# Designing a minibinder against tRNA-Val4

The target is a Bacillota protein annotated as tRNA-Val4.

Target sequence: MKYYYEFNKDRLGNTRIVLPEKLSLFADFIEDISTVDEVDEYIGYIQNVINSRYIDFEITLNATSVIIKKEVTIVEHHYRIEEPHNSTMETEEFLKMLFLWRENC

Starting binder: SRKIDAFGNGKYSKKRRRQAEADAKRVQEVVLKDLEEKGIEVSEEEKELIKAMLRELAFRISKRAMSELVDRIYETKSVEEVFEILREALQ

The two are predicted to dock like this:
């Protein structure tokens, strides 16, 4: 994993992932993936984009969306937050984060 | 090309709604326990309203936003401040 990461729990018992500030929007997206089955489904979509079975794939959750492209993934926040409203990371690294989340959610 | 919306129709919509209800129950328990431990007087009618507002929020905001909301509620000194926070979040 290229980026620093840490897992902890909030007072509600929800797992949190701590990422570098430039990637904090990805933490918002990842934390809202509730089950291993969901993580596995999303891993499958990412792998299909990486393997060129899909050109891209978009996943929309309640507060965030990701647009998965072969080389880069873009996360967007849906509402009134000041800049930045989006962030990017390497799709391969995003995939690695989902494998980590699978083991910690 | 391809996309999903996790709150749209289908099996994930039903599963995510069920999970949101479970999350709401956990949040309600934490909040009411926090208020009791702080000695904030809350009537039974107020407890039911707080629970209803937290349940609605569980369908609308992220887990991180809910955690931040709960932390703000923990810092209140009165039930009136709790309702101010919840009303703001439900706008």

All structures and binding effects here are computed predictions, with no experimental measurements behind them.

1. We begin with Arg2Val and Arg26Glu. In the starting binder, our first incumbent, strand residue Arg2 lies against target Tyr54 and Phe57 and pairs backbones with Glu58. Binder Arg26, in the first helix, hydrogen-bonds to target Asn14 and the Leu12 backbone. The predicted effect is negative. Both replacements only graze the target, and binder Ile4 loses target Tyr42, so loosening at either site could be responsible.

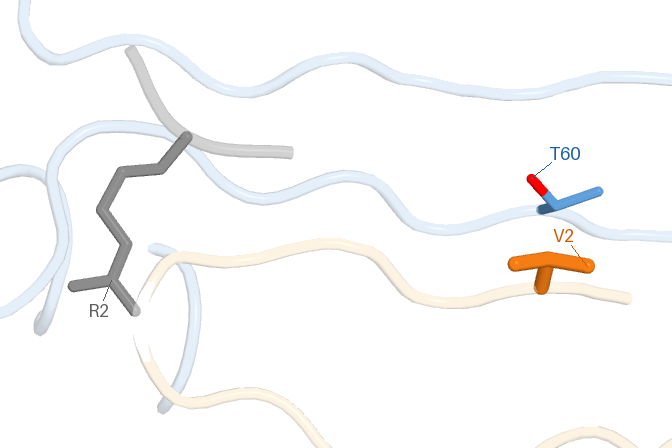
Arg2Val near target Thr60, with the old binder overlaid on the new pose, the old side chain gray, the new one orange and target residues blue. The close-ups each come from a single predicted structure, whose polar contacts are dashed; the text counts only contacts that most of the models share.

2. Next come Tyr12Arg and Arg64Tyr. Binder loop residue Tyr12 rests on target Glu38. Binder Arg64, in the third helix, forms a salt bridge with target Glu31, bonds to the Ile17 backbone and lies against the like-charged Arg16. The pair underperforms in silico. The new arginine hydrogen-bonds to target Tyr45, while the tyrosine keeps only target Arg16. Giving up position 64's polar contacts without replacing them may be the cost.

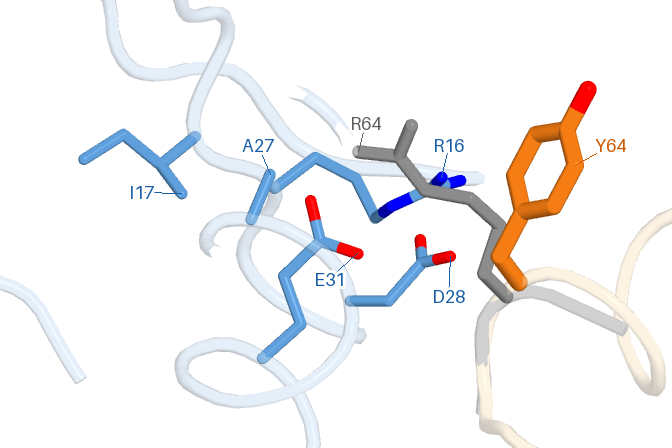
Arg64Tyr among target Arg16, Ile17, Asp28 and Glu31.

3. This trial combines Lys3Glu, at a strand position touching target Glu58, with Asp34Leu, at a first-helix position salt-bridged to target Arg11. Together they are predicted to diminish binding. The glutamate puts negative charge beside target Glu58, and the leucine finds no lasting partner. A poorer match of charges is the likely explanation.

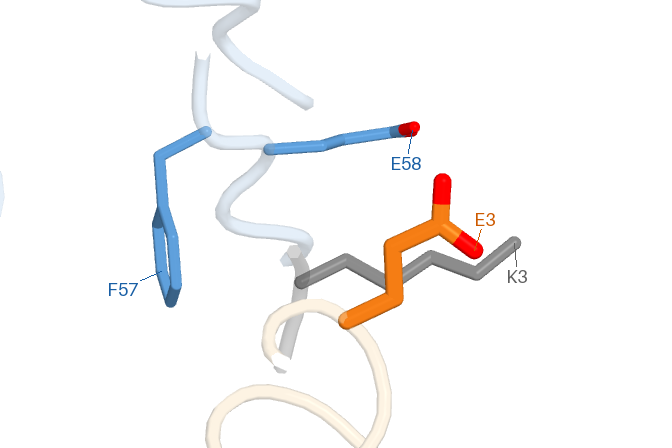
Lys3Glu beside target Phe57 and Glu58.

4. Now consider Ser1Asn, Asp5Glu and Tyr12Trp. The binder's terminal serine hydrogen-bonds to target Asp56, its strand aspartate touches target Thr60, and its tyrosine meets target Glu38. The predicted effect is neutral, so the incumbent stays. Tryptophan spreads over target Asp37, Glu38 and Glu41, bonding to the last, but asparagine keeps contact without the hydrogen bond and glutamate scarcely reaches target Thr60. Gains and losses may cancel.

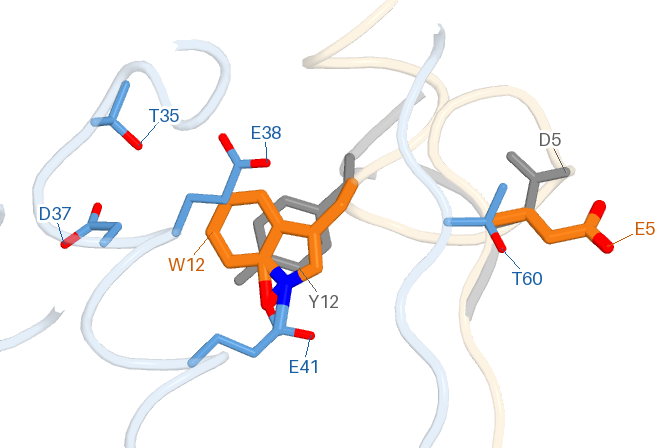
Tyr12Trp and Asp5Glu with target Asp37, Glu38, Glu41 and Thr60.

5. The mutations are Tyr12Asn, Val30Asp and Lys63Tyr. The old tyrosine touches target Glu38, and the first-helix valine touches target Leu12. Binder Lys63, in the third helix, hydrogen-bonds to target Ser34 and, through its backbone, Asp32. This variant is far inferior by the score. Asparagine bonds to target Glu41, and the new tyrosine loses the Ser34 bond. Aspartate now sits against target Leu12, where shedding water from a charged group is probably costly.

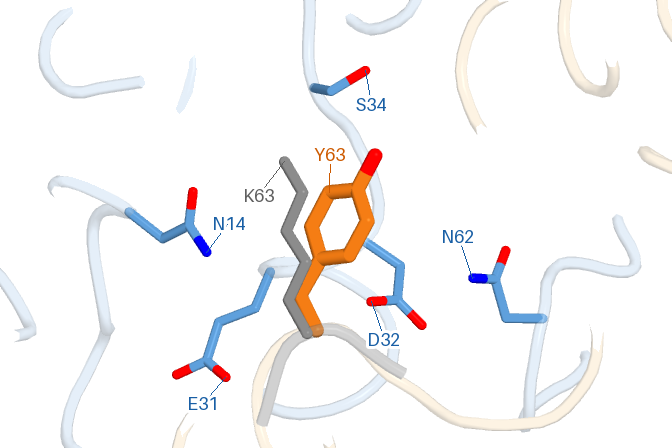
Lys63Tyr near target Asn14, Asp32 and Ser34.

6. Here we have Ile4Trp, Phe7Gln and Arg64Leu. The strand isoleucine nestles among target Tyr42, Tyr45, Phe57 and Ile59, the loop phenylalanine touches target Asn62, and the arginine bridges to target Glu31. The set is predicted to destabilize the complex. Tryptophan bonds to target Tyr42 but misses Ile59, and the other two replacements make only glancing contact. Hydrogen bonds to target Asp10, Asn14 and Ser34 also disappear, suggesting a wider disturbance of the fit.

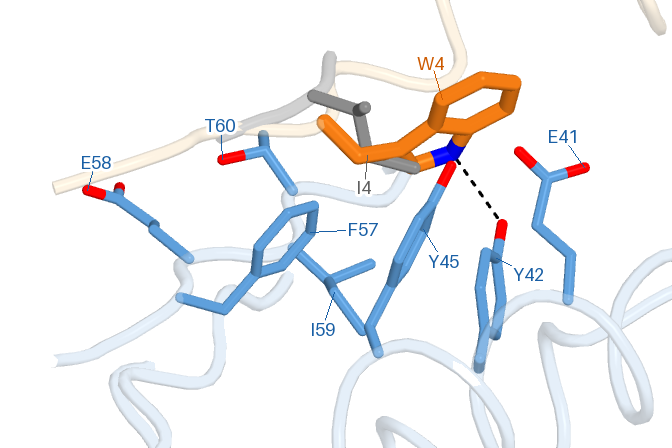
Ile4Trp among target Tyr42, Tyr45, Phe57 and Ile59.

7. Ile4Phe changes the same hydrophobic contact, alongside Arg60Asp and Asp71Leu. The second-helix arginine only brushes target Asn62, whereas the third-helix aspartate forms a salt bridge with target Arg11. In silico, the variant underperforms. That bridge is gone, and position 60 remains marginal. Phenylalanine, like tryptophan, preserves the strand pairing but misses target Ile59, hinting that this pocket suits a branched aliphatic side chain better than a ring.

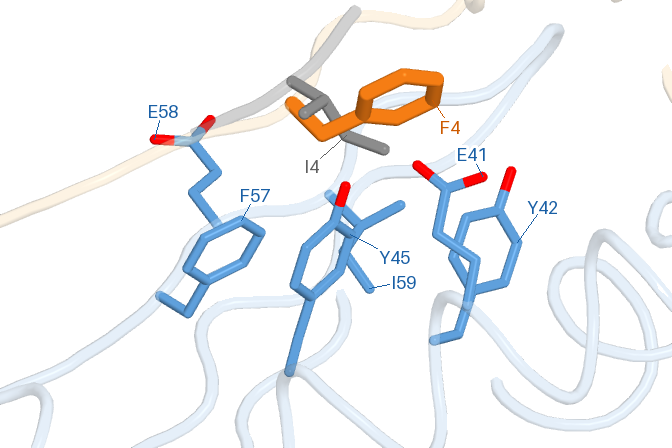
Ile4Phe with target Tyr42, Tyr45, Phe57 and Ile59.

8. Arg2Asp, Phe7Leu and Val70Lys span the interface. The arginine lies on target Tyr54 and Phe57, the phenylalanine on target Asn62, and the third-helix valine on target Leu12. The predicted effect is strongly negative. The binder can no longer be placed reliably, so there are no contacts to interpret. Aspartate beside aromatic rings and lysine against a leucine are both plausible liabilities.

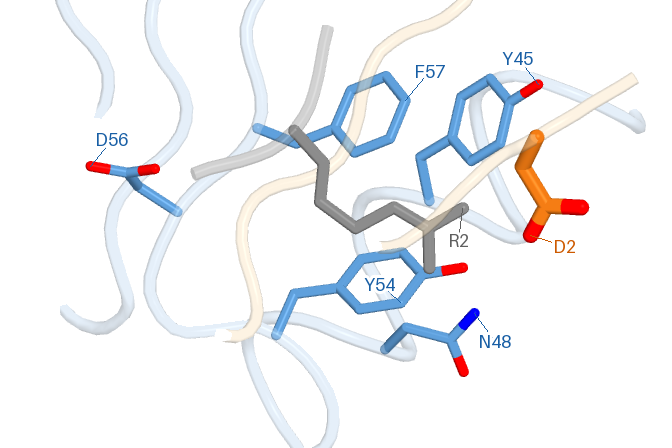
Arg2Asp near target Tyr54, Asp56 and Phe57, with the variant overlaid on the earlier design's pose.

9. We turn to Arg16His, Asp34Trp and Ser67Arg. The binder's own Arg16, in the first helix, engages target Glu38 and the Asp32 backbone. The aspartate pairs with target Arg11, and the third-helix serine bonds to target Asp10. By the score, the result is inferior. Histidine bonds to target Glu38 and Tyr42, while tryptophan has no stable contact. The new arginine bridges to target Asp10 and Glu31 but sits close to target Arg16, so repulsion and lost contacts may outweigh its gains.

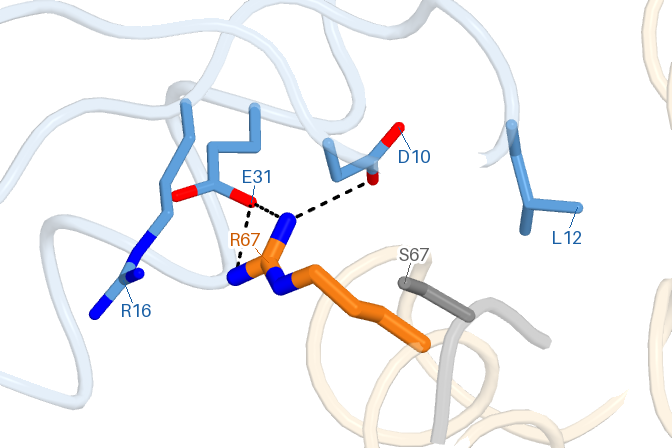
Ser67Arg among target Asp10, Leu12, Arg16 and Glu31.

10. This trial makes Arg2Leu, Tyr12Arg and Arg64Ser. The old residues meet target Tyr54 and Phe57, target Glu38, and target Arg16, Ile17 and Glu31, respectively. Predicted binding is essentially unchanged, and the incumbent remains. Leucine preserves the aromatic contacts and backbone pairing, suggesting that position 2 needs reach more than charge. The new arginine bridges to target Glu41 and serine bonds to target Asp28, perhaps offsetting what is lost.

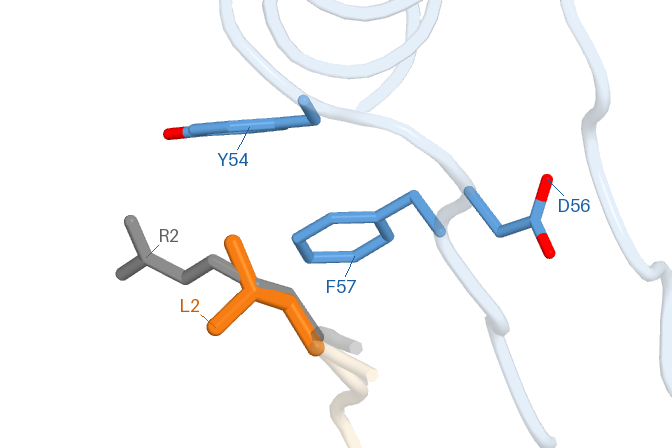
Arg2Leu beside target Tyr54, Asp56 and Phe57.

11. Arg16Phe and Gln19Arg lie about a turn apart on the first helix. The old arginine bridges to target Glu38 and bonds to the Asp32 backbone, while the glutamine bonds to target Ser34. The pair is predicted to stabilize the complex, and both mutations enter the incumbent. Binder Phe16 rests against target Glu38 and Leu61, and binder Arg19 touches target Ser34 and takes over the Glu38 bridge. The helix seems to gain nonpolar contact while keeping its charge pairing.

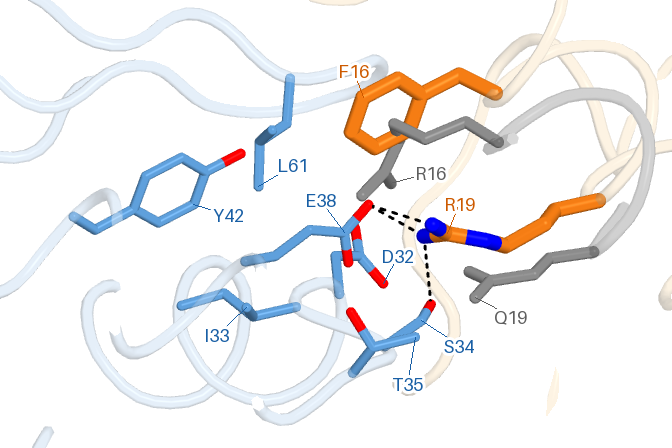
Arg16Phe and Gln19Arg with target Asp32, Ser34, Glu38 and Leu61.

12. On this background come Phe7Leu, Ser62Thr and Arg64Lys. The phenylalanine now touches target Leu61 and Asn62, the loop serine touches target Asp28, and the arginine bridges to both target Asp28 and Glu31. These mutations are predicted to diminish binding. Threonine keeps its contact, but leucine misses target Leu61, as does binder Phe16. Lysine loses the bridges yet stays beside target Arg16, apparently retaining the repulsion without the compensation.

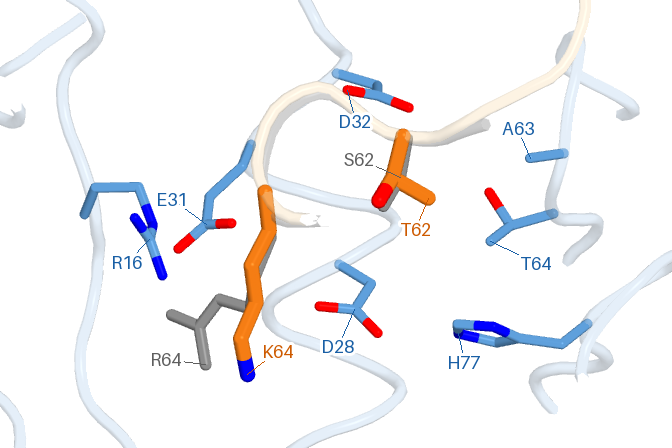
Arg64Lys and Ser62Thr near target Arg16, Asp28 and Glu31.

13. Take Lys15Ala, Arg60Pro and Lys63Tyr. Binder Lys15, in the first helix, bridges to target Glu38, the arginine skims the interface, and binder Lys63 bonds to target Asp32 and Ser34. The variant underperforms badly in silico. The Lys15 bridge and the Ser34 bond vanish, and binder Phe16 shifts from target Glu38 and Leu61 to Asn62. Proline may also strain the second helix. Lys63Tyr has now appeared in two large setbacks, though never alone.

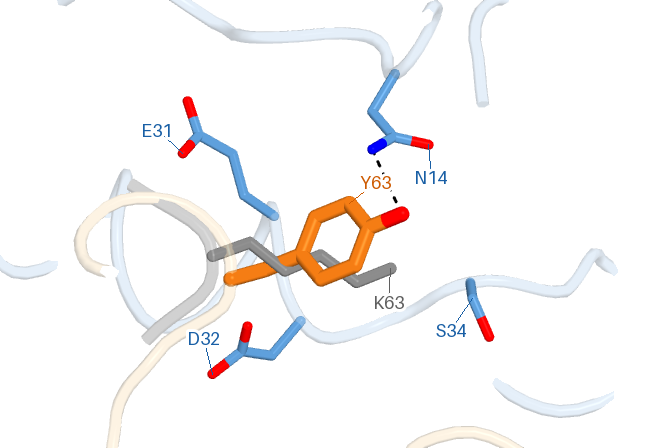
Lys63Tyr beside target Asn14, Glu31, Asp32 and Ser34.

14. Now we pair Phe7Trp with Arg64Asp. The phenylalanine contacts target Leu61 and Asn62, and the arginine pairs with target Asp28 and Glu31. The combination is predicted to destabilize the complex severely. No dependable bound arrangement emerges. Aspartate facing two acidic residues is a likely cause, although the bulkier tryptophan could contribute.

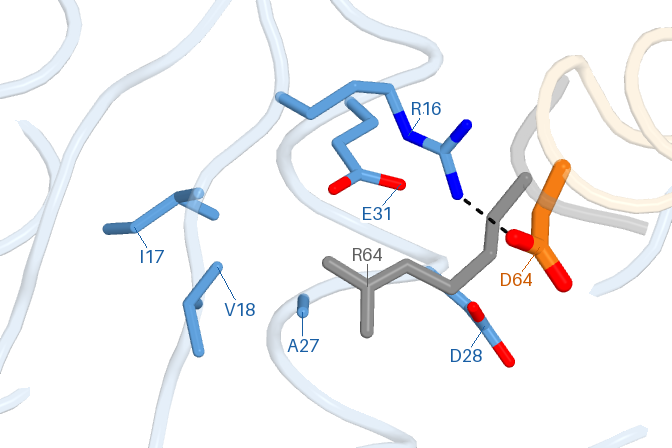
Arg64Asp with target Arg16, Ala27, Asp28 and Glu31.

15. Ile4Lys and Phe16Glu follow. The isoleucine occupies the target's aromatic pocket, and the phenylalanine lies on target Glu38 and Leu61. Here the predicted effect is negative. Lysine keeps the strand pairing and bridges to target Glu41 but gives up Tyr42 and Ile59. Glutamate holds no contact, possibly repelled by target Glu38. Lost hydrophobic packing probably matters more than the added bridge.

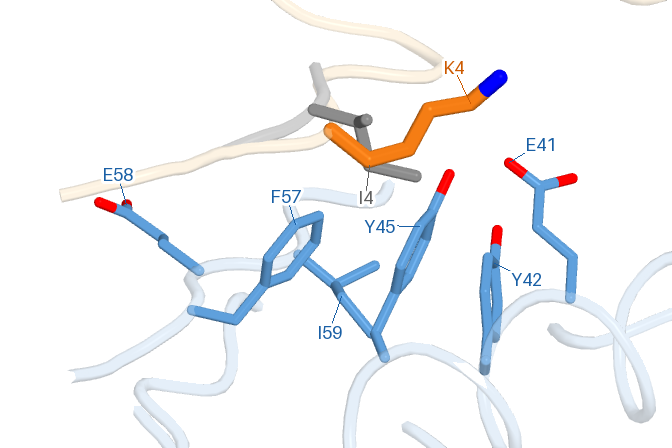
Ile4Lys among target Glu41, Tyr42, Tyr45, Phe57 and Ile59.

16. Lys63Arg, Arg64His and Tyr74His all sit in the third helix. The lysine bonds to target Asp32 and Ser34, the arginine bridges to target Asp28 and Glu31 beside Arg16, and the tyrosine leans on target Arg11. The trio is predicted to boost binding and is carried forward. Binder Arg63 touches target Asn14 and keeps the backbone bond to Asp32. Binder His64 fits against target Ala27, Asp28 and Glu31, bonding to the last. Binder His74 adds a hydrogen bond to target Arg11, which loses its bridge to binder Asp34. Easing repulsion near target Arg16 while keeping a polar contact may help, but no mutation can be credited alone.

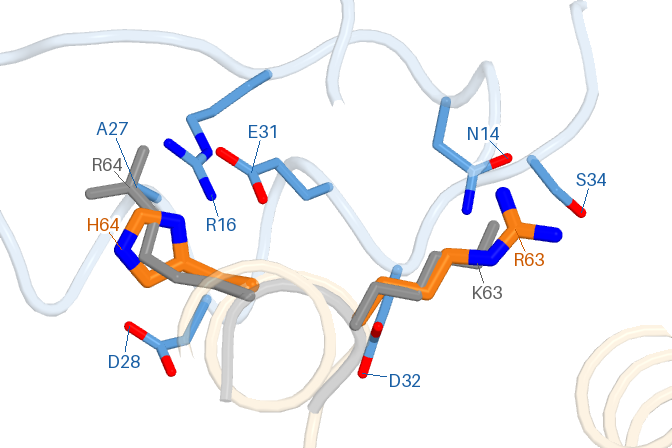
Arg64His and Lys63Arg with target Asn14, Arg16, Ala27, Asp28, Glu31 and Asp32.

The best design carries Arg16Phe, Gln19Arg, Lys63Arg, Arg64His and Tyr74His. It far outperforms the starting binder in silico, and its interface is predicted with confidence.

Final binder: SRKIDAFGNGKYSKKFRRRAEADAKRVQEVVLKDLEEKGIEVSEEEKELIKAMLRELAFRISRHAMSELVDRIHETKSVEEVFEILREALQ

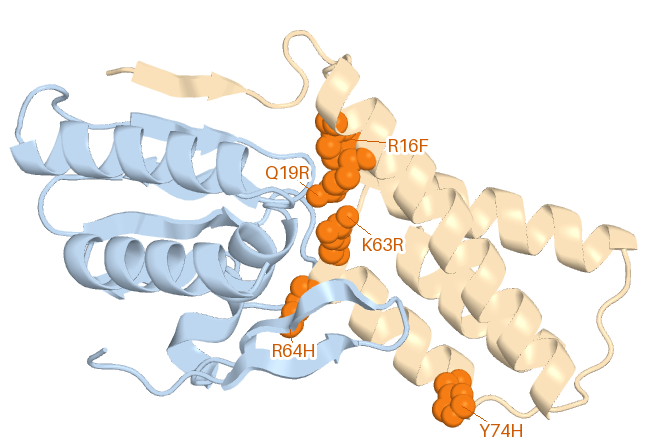
The final complex, with the target pale blue, the binder pale orange and side chains changed from the start shown as orange spheres.

So what does this target want? Every trial changes several residues, so preferences at single positions are inferences. The predictions favor a binder strand that pairs backbones with target Glu58 and Thr60. That strand places isoleucine at position 4 in the aromatic pocket and a side chain with reach, arginine or leucine, at position 2. Nearby, they favor phenylalanines at binder positions 7 and 16 around target Leu61 and Asn62, together with arginine at 19 beside target Asp32 and Ser34.

On the third helix, they favor arginine at 63 and a hydrogen-bonding residue at 64, best represented by histidine, which can engage target Glu31 without forcing a positive charge against target Arg16. Binder Ser67, Asp71 and His74 supply polar partners for target Asp10, Arg11 and Arg16, while binder valines 27, 30 and 70 surround target Leu12.

The predictions disfavor designs with charges at hydrophobic binder positions 4, 30 and 70, aromatic rings at 4, or tyrosine at 63. They also argue against acidic side chains at binder positions 2, 3, 16 and 64, all of which face target surface that already carries negative charge.